# Side-chain variants of a nanobody against a TetR-family regulator

The starting design is a 123-residue nanobody whose three binding loops, CDR1 to CDR3, lie against helices of a TetR-family transcriptional regulator from the Terrabacteria group. All structures and outcomes here are computed predictions, untested by experiment.

Target: MNEPPQANRPMRADAQRNYASLLKTARVAVTERGADIVLEDIARSAGVAIGTLYRHFPTRQDLLEAVFLDETNELRACAGEFASAPVPLDALISWLRLQMDFAARGRSMGAAIMAAKHVPGTRIYDANKAMHEAGEVLLLRAQAAEQIRTDVHILDVIRLVYGIALVNEHASDPDGANRMLDLVIAGIRTKPSRD

Starting binder: EVQLVESGGGLVQPGGSLTLSCAASGFISSFALMAWYRQAPGKKRELVAGIRGFGSTNYMDSVKGRFTISRDNAKNSVYLQMNSLRAEDTAVYYCATSKAYGSGGEPSPPALWGQGTLVTVSS

In silico complex, binder last:
């Protein structure tokens, strides 16, 4: 007897696949449309019934929050992955480039997401804070390797990167943000020994 | 297991155009750099163009204004539009992706690389 396709799988496994498919599709939609995502289009593109989407994400805001949390957790995980880099400064720079890109994206997800990042106790605040703490590990490694000055704090660097992303949101120069990041890095590096 | 497959290479005359495509067999994170590298015989592999997940791009100097990288997140695909091709653009072109990359733009492990597609620019 041929195995029935999806019917023999545990319901939990099918729900997990649908959730993951919806979330991947939503992340693409947010990149293209920001907060103006269309839930019906997302369900269709993910190959998931609209009722199943609403079971996972009762509102558009629930889906947007899930996208932000998923991406924040991935950026946090990237810090762990980058910690194995042979040069700690390169790991920090790579992570700051992702942080700069993520800062610009957070604004496109809408005002509620942006506000929640600053309200202690929200899931978004907690996830954002944990992601920044993971980035701090990269900074500490670079400082221990004497590549970054010891008087530099992670929140100051993150705020500078956020400012770069904000200032360049509508700029006509596509290379400007990277040049500004280079200036930040140059300013926080330790100076080479004269000998 | 995600694989990257390049297509669109071939023989073209100087001044001509080609579009390279790279399709991923599965999801590629929007945090990932997707990039085109090339390697001419006897030369080191060099970054040609990259596109980060949220749209920022970079190009090597010799291709600026002639090449355009783009990304279709729905199709997990990246494209390289190559215009005004020159003999020195002859190379095997590779698609690659990684969330980490060094100061020179090389993907760091665990990087994914395609098998390459040959572009020949010859009269």
């Amino acid at each position: 007897m041929n195995e029935p396709p999806q019917a023999n799988r545990p319901m939990r496994a099918d729900a997990q696949r649908n959730y993951a498919s919806l979330l991947k599709t939503a992340r693409v939609a947010v990149t293209e449309r920001g907060a103006d995502i269309v839930l019906e289009d997302i369900a269709r593109s993910a190959g998931v019934a609209i009722g199943t989407l609403y079971r996972h994400f009762p509102t558009r805001q629930d889906l947007l929050e899930a996208v932000f949390l998923d991406e924040t957790n991935e950026l946090r995980a990237c810090a762990g992955e980058f910690a194995s880099a042979p040069v700690p400064l390169d790991a920090l720079i790579s992570w700051l480039r992702l942080q700069m890109d993520f800062a610009a994206r957070g604004r496109s997800m809408g005002a509620a997401i942006m506000a929640a990042k600053h309200v202690p106790g929200t899931r978004i605040y907690d996830a954002n804070k944990a992601m920044h703490e993971a980035g701090e590990v990269l900074l500490l490694r670079a400082q221990a390797a004497e590549q970054i000055r010891t008087d530099v704090h992670i929140l100051d660097v993150i705020r500078l990167v956020y400012g770069i992303a904000l200032v360049n949101e509508h700029a006509s120069d596509p290379d400007g943000a990277n040049r500004m990041l280079d200036l930040v890095i140059a300013g926080i590096r330790t100076k080479p020994s004269r000998d | 297991e995600v694989q990257l497959v390049e297509s669109g290479g071939g023989l073209v005359q100087p001044g001509g155009s080609l579009t390279l495509s790279c399709a991923a067999s599965g999801f590629i994170s929007s945090f990932a750099l997707m990039a085109w590298y090339r390697q001419a015989p006897g030369k080191k592999r060099e970054l040609v163009a990259g596109i980060r997940g949220f749209g920022s791009t970079n190009y090597m100097d010799s291709v600026k204004g002639r090449f355009t990288i783009s990304r279709d997140n729905a199709k997990n695909s990246v494209y390289l539009q190559m215009n005004s091709l020159r003999a020195e653009d002859t190379a095997v072109y590779y698609c690659a992706t990684s969330k980490a990359y060094g100061s020179g733009g090389e993907p760091s492990p665990p990087a994914l690389w395609g098998q390459g597609t040959l572009v020949t620019v010859s009269s």

Numbering is sequential along each chain, not an antibody scheme. In CDR1, binder Phe31 rests against target Glu71, Glu74, Leu75, Leu98 and Phe102. In CDR2, binder Arg52 forms a salt bridge with target Asp101, while CDR3 lies along target Cys78, Phe82 and Arg97. Each step mutates the parent, the best binder so far, which is replaced only where stated.

## 1. Phenylalanine 54 to aspartate, alanine 100 to isoleucine

Binder Phe54 lies against target Asp101 and Arg105, and binder Ala100 against target Phe82. With both mutations, the binder is expected to bind far less tightly. No reliable pose emerges. Repulsion between the new aspartate and target Asp101 is plausible, but the bulkier isoleucine may also contribute.

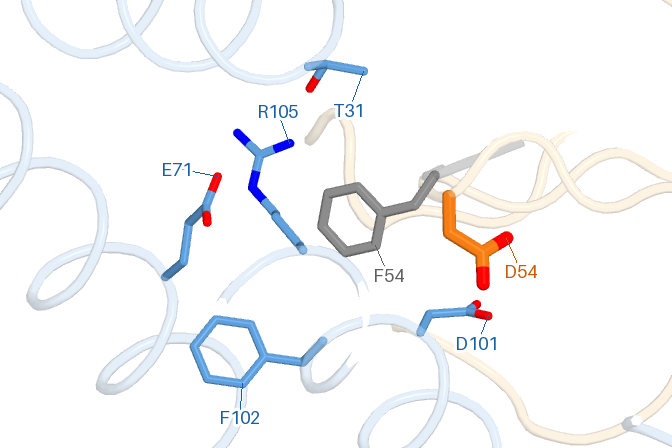
Phenylalanine 54 to aspartate, overlaid on the parent's pose, with the old side chain gray, the new one orange, and target residues including Asp101 and Arg105 blue. In every panel, a dashed line is a polar contact in that particular model; the text follows the consensus of the predictions, so the two can differ.

## 2. Serine 56 to tyrosine

Binder Ser56 only grazes target Asp101. Compared with the parent, tyrosine produces looser predicted binding. The variant cannot be placed confidently, so the cause is uncertain; the ring may lack room in the loop as it stands.

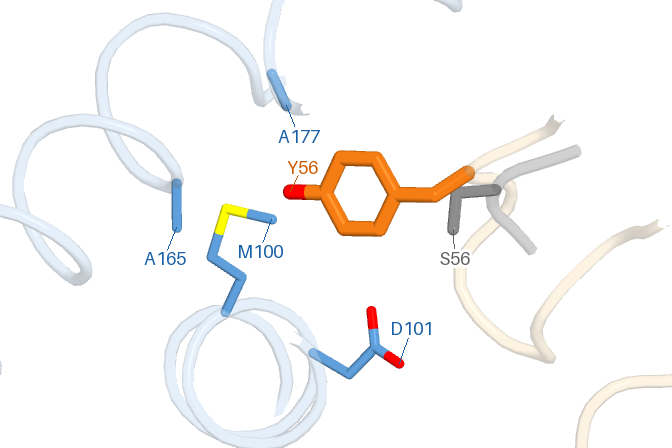
Serine 56 to tyrosine, with target Met100, Asp101 and Ala177.

## 3. Phenylalanine 54 to glycine, serine 56 to tyrosine

Binder Phe54 covers target Asp101 and Arg105, while binder Ser56 makes little contact. The pair is flagged as a possible affinity gain and becomes the parent. Tyr56 settles against target Met100, Asp101 and Ala177, and binder Phe31 trades target Leu98 for Asp101 and Arg105. Since tyrosine alone is unfavorable, removing the nearby phenyl ring probably makes room for it.

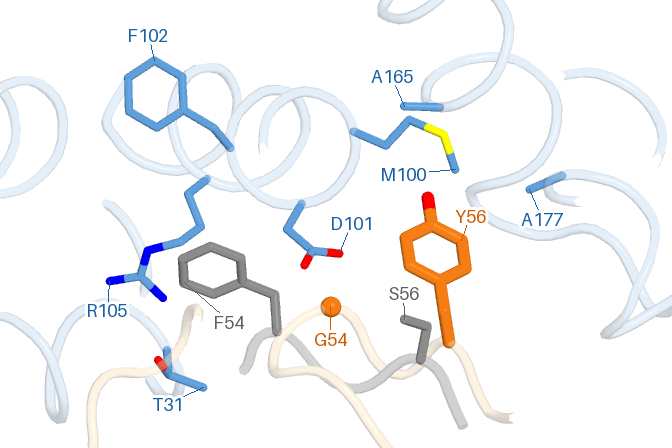
Phenylalanine 54 to glycine and serine 56 to tyrosine, with target Met100, Asp101, Arg105 and Ala177.

## 4. Serine 30 to tyrosine, serine 108 to valine

Binder Ser30 brushes target Arg27, Glu71 and Arg105; binder Ser108 has no lasting contact. With these mutations, the binder is expected to bind more tightly, and both are carried forward. Tyr30 lies against target Asp101 and Arg105, whereas Val108 still finds no steady partner. The ring's broader surface is the likelier cause, though the mutations are not separated.

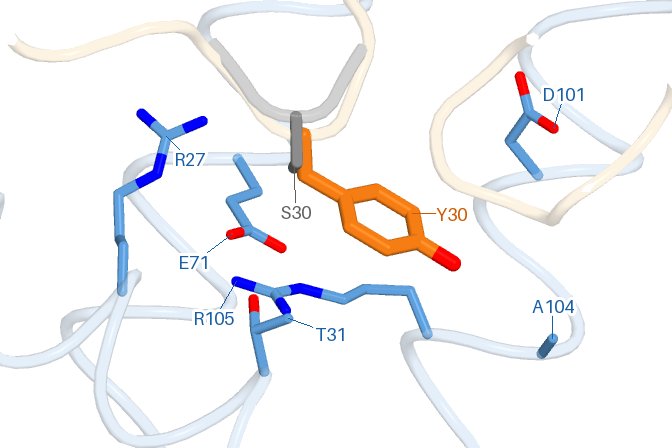
Serine 30 to tyrosine, with target Arg27, Asp101 and Arg105.

## 5. Tyrosine 56 to histidine

Binder Tyr56 contacts target Met100, Asp101 and Ala177. Histidine produces roughly equivalent predicted binding, so the parent stays. His56 only skims target Asp101 and Pro174, suggesting that a smaller ring can serve without tyrosine's full packing.

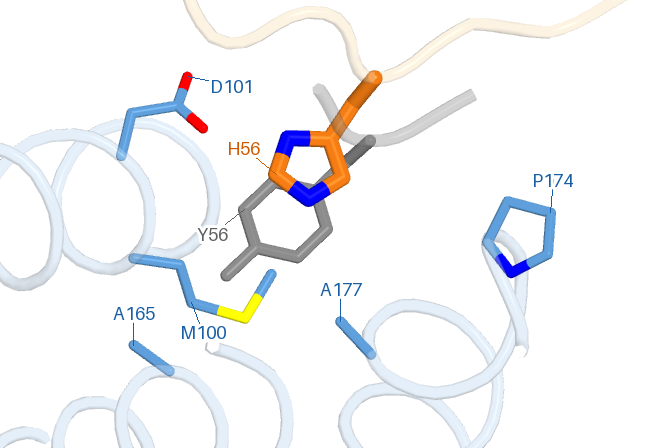
Tyrosine 56 to histidine, with target Met100, Asp101, Pro174 and Ala177.

## 6. Tyrosine 30 to arginine, arginine 52 to asparagine

Binder Tyr30 rests on target Asp101 and Arg105, and binder Arg52 pairs with that same aspartate. This step is flagged as a possible large affinity loss. No dependable pose is found. Asparagine cannot keep the salt bridge, and Arg30 would bring positive charge near target Arg105; either could be responsible.

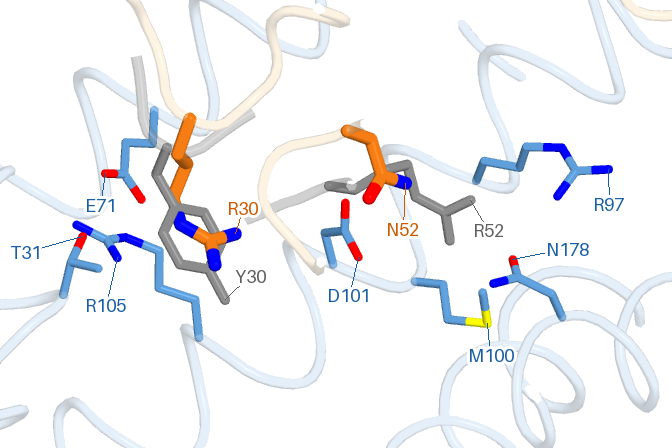
Tyrosine 30 to arginine and arginine 52 to asparagine, with target Arg97, Asp101 and Arg105.

## 7. Threonine 57 to leucine, serine 103 to alanine

Binder Thr57 makes a backbone hydrogen bond with target Asn178, and binder Ser103 hydrogen-bonds to target Asp90. With both replaced, the binder is expected to bind about as tightly, and neither mutation is kept. Leu57 retains the backbone bond, which presumably needs no particular side chain. Ala103 gives up the bonds to Asp90, suggesting that they add little.

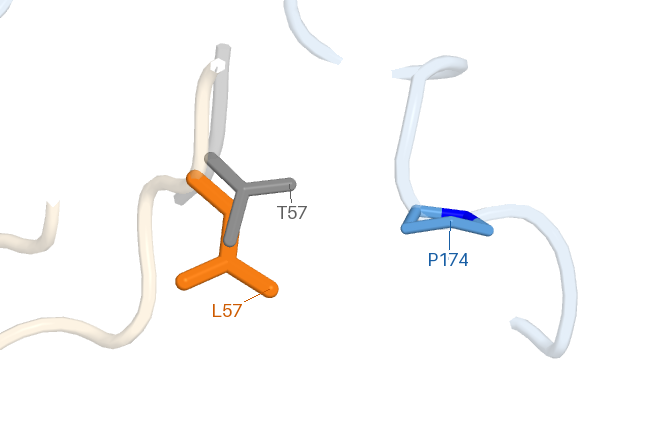
Threonine 57 to leucine, with target Pro174.

## 8. Alanine 32 to asparagine

Binder Ala32 has no consistent contact with the target. Asparagine produces tighter predicted binding and joins the parent. Asn32 touches target Glu74 only lightly, but binder Lys99 moves its salt bridge from target Glu81 to Glu74 and gains contact with target Cys78. The benefit may therefore be indirect, through a better-placed lysine.

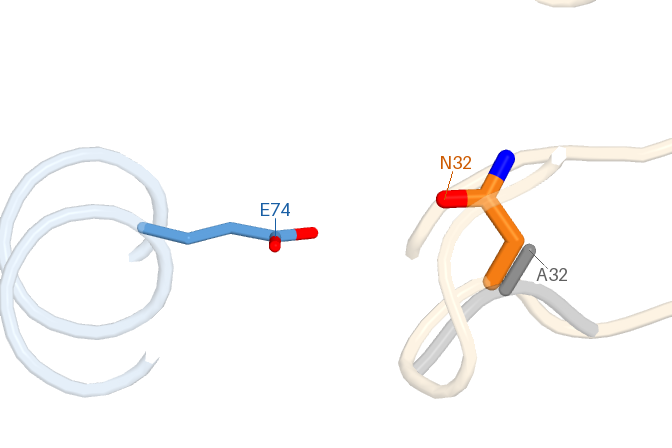
Alanine 32 to asparagine, with target Glu74.

## 9. Phenylalanine 27 to alanine, phenylalanine 31 to arginine

Binder Phe27 lies across target Lys24, Arg27 and Val28, and binder Phe31 sits among target Glu71, Glu74, Leu75, Asp101 and Phe102. The pair is flagged as a possible large drop in affinity. The pose becomes uncertain. Alanine removes a broad nonpolar surface, and arginine probably suits target Leu75 and Phe102 poorly despite the surrounding acids.

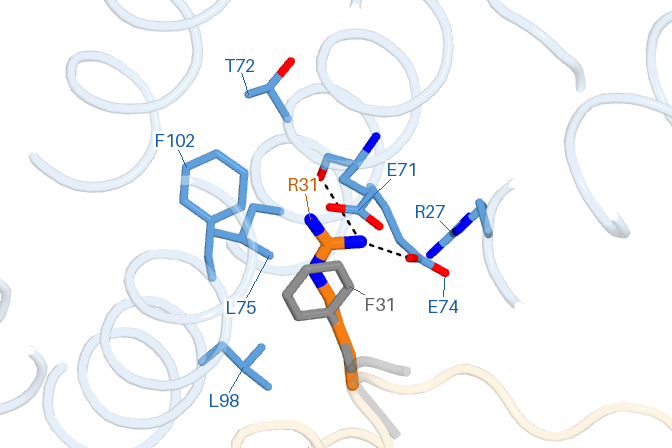
Phenylalanine 31 to arginine, with target Glu71, Glu74, Leu75 and Phe102.

## 10. Serine 29 to isoleucine, arginine 52 to tryptophan

Binder Ser29 hydrogen-bonds to target Arg27 and Glu74; binder Arg52 bridges to target Asp101 beside the like-charged target Arg97. With these mutations, the binder is expected to bind much less tightly. No convincing placement results. Both replacements are bulkier and largely nonpolar, so lost polar pairing or crowding at either site could explain it.

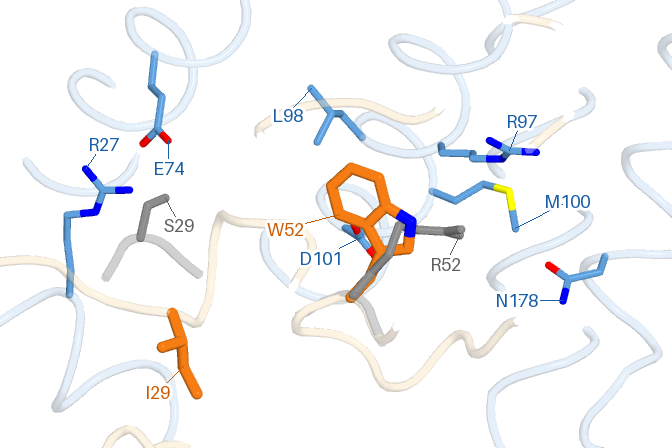
Serine 29 to isoleucine and arginine 52 to tryptophan, overlaid on the parent's pose, with target Arg27, Glu74, Arg97 and Asp101.

## 11. Tyrosine 30 to isoleucine, tyrosine 56 to glycine

Both binder tyrosines touch target Asp101, with Tyr30 also reaching target Arg105, and Tyr56 target Met100 and Ala177. Replacing them produces looser predicted binding. Ile30 keeps only Arg105, Gly56 grazes target Pro174, and binder Gly54 and Thr57 lose their backbone hydrogen bonds to the target. Reduced packing probably leaves CDR2 less firmly seated.

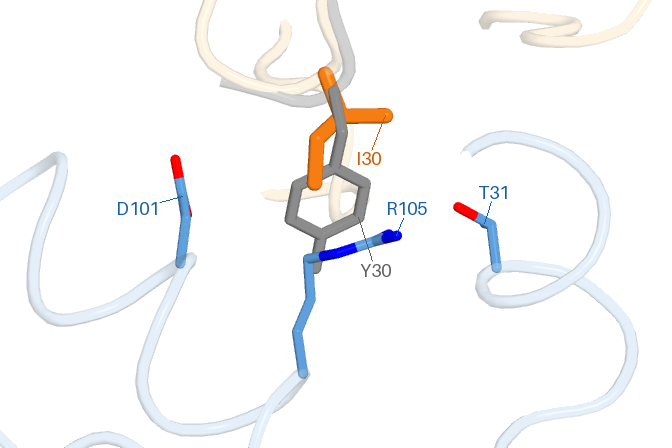
Tyrosine 30 to isoleucine, with target Thr31, Asp101 and Arg105.

## 12. Arginine 52 to serine, glycine 53 to aspartate

Binder Arg52 lies along target Arg97 and pairs with target Asp101, which binder Gly53 just reaches. This step is flagged as a possible steep affinity loss. Both new residues hydrogen-bond to Asp101, Asp53 through the backbone, while CDR1 loses some contacts with target Arg27 and Val28. These bonds seem a poor substitute for a salt bridge, especially with added negative charge beside the target's aspartate.

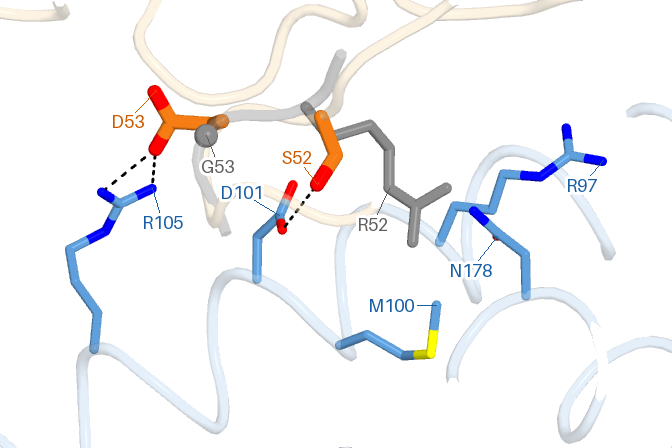
Arginine 52 to serine and glycine 53 to aspartate, with target Arg97, Asp101 and Arg105.

## 13. Phenylalanine 27 to tryptophan, phenylalanine 31 to methionine

Binder Phe27 covers target Lys24, Arg27 and Val28, and binder Phe31 occupies the patch around target Leu75 and Phe102. With both changed, the binder is expected to bind far less tightly. Trp27 loses target Val28 and Met31 loses target Asp101, but most contacts persist, so they hardly explain so large an effect. The phenyl ring's shape may matter at one or both sites.

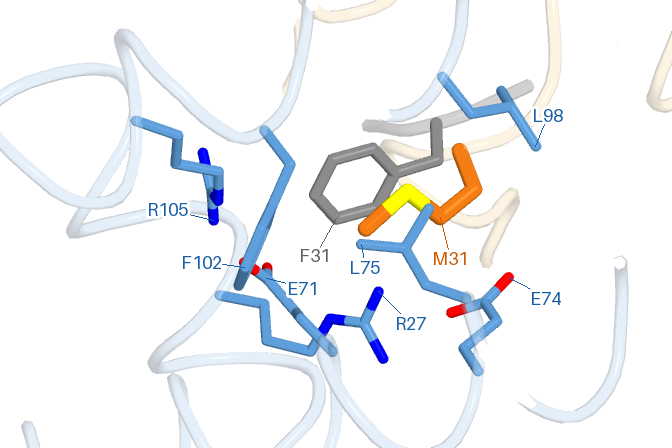
Phenylalanine 31 to methionine, with target Glu71, Glu74, Leu75 and Phe102.

## 14. Serine 103 to arginine

In the present parent, binder Ser103 makes only slight contact with target Asp90. Arginine produces about equivalent predicted binding and is not adopted. Arg103 forms a salt bridge with Asp90 and leans on target Val87. The cost of desolvating and ordering a long side chain may cancel those gains.

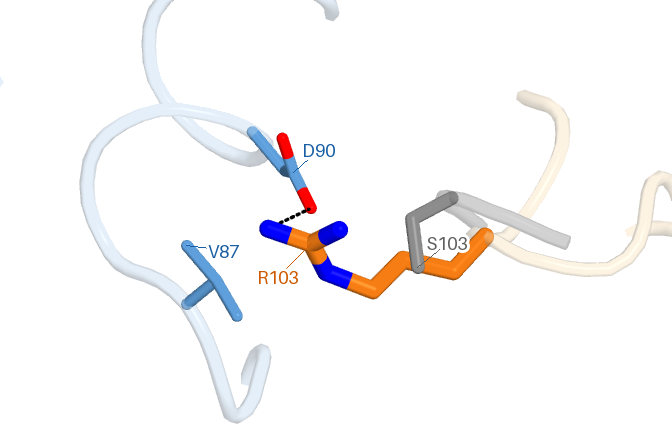
Serine 103 to arginine, with target Val87 and Asp90.

## 15. Tyrosine 30 to serine, tyrosine 56 to glycine

Together, these binder tyrosines cover target Met100, Asp101, Arg105 and Ala177. Their replacement is flagged as a possible affinity loss. Ser30 makes only glancing contacts, Gly56 has no stable ones, and binder Gly54 loses its hydrogen bond to target Asp101. As in step 11, lost ring surface is the likely cause, with each position's share unresolved.

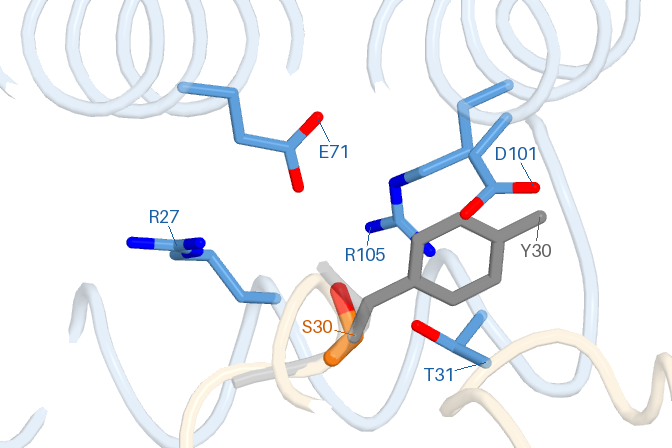
Tyrosine 30 to serine, with target Arg27, Thr31, Asp101 and Arg105.

## 16. Tyrosine 30 to alanine, proline 110 to leucine

Binder Tyr30 rests on target Asp101 and Arg105, while binder Pro110 skims target Glu81. With these mutations, the binder is expected to bind less tightly. Ala30 scarcely reaches target Thr31 and Arg105, and Leu110 has no steady partner. The missing ring is a plausible cause, although replacing proline may also alter CDR3, where Ala100 loses contact with target Phe82.

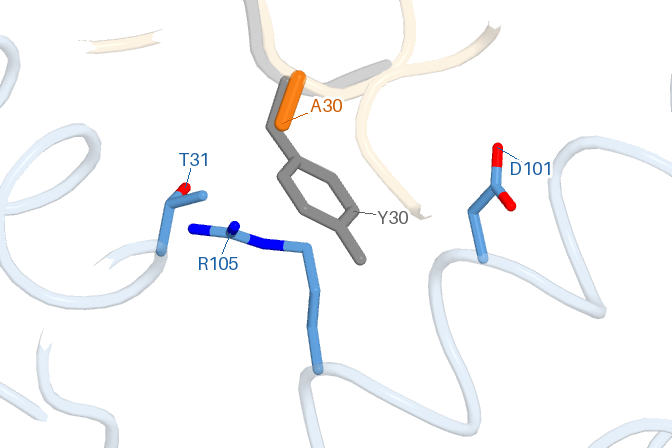
Tyrosine 30 to alanine, with target Thr31, Asp101 and Arg105.

## The best design and what the target favors

The best design is the step 8 variant, predicted to bind far more tightly than the start. It carries the substitutions Tyr30, Asn32, Gly54, Tyr56 and Val108.

Final binder: EVQLVESGGGLVQPGGSLTLSCAASGFISYFNLMAWYRQAPGKKRELVAGIRGGGYTNYMDSVKGRFTISRDNAKNSVYLQMNSLRAEDTAVYYCATSKAYGSGGEPVPPALWGQGTLVTVSS

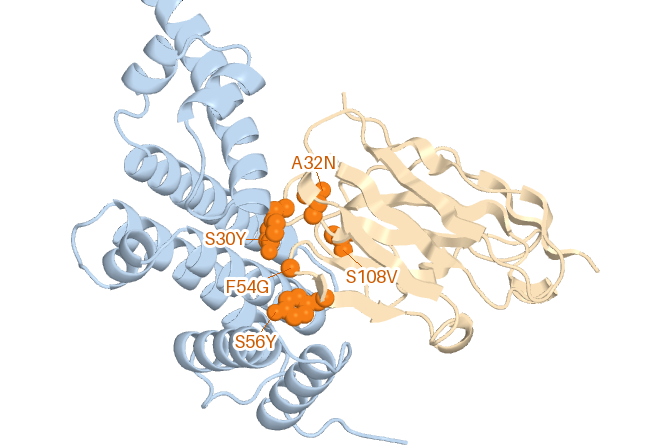
The final complex, with the target pale blue, the binder pale orange, and side chains that differ from the start as orange spheres.

The predictions favor a binder that surrounds target Asp101, with arginine at binder position 52 for the salt bridge, tyrosine at 30, and tyrosine or histidine at 56 alongside glycine at 54. They also favor phenylalanines at binder positions 27 and 31, the first against target Val28 and the second against target Leu75 and Phe102. Target Glu74 is best met by polar partners: binder Ser29 and Lys99, with Asn32 nearby. Binder positions 57 and 103 appear tolerant.

The predictions disfavor acidic residues near target Asp101, large rings at both binder positions 54 and 56, loss of binder Arg52, and removal of the interface rings, even for other hydrophobic side chains. Most of these warnings rest on paired mutations, so they apply more firmly to the combinations than to any single residue.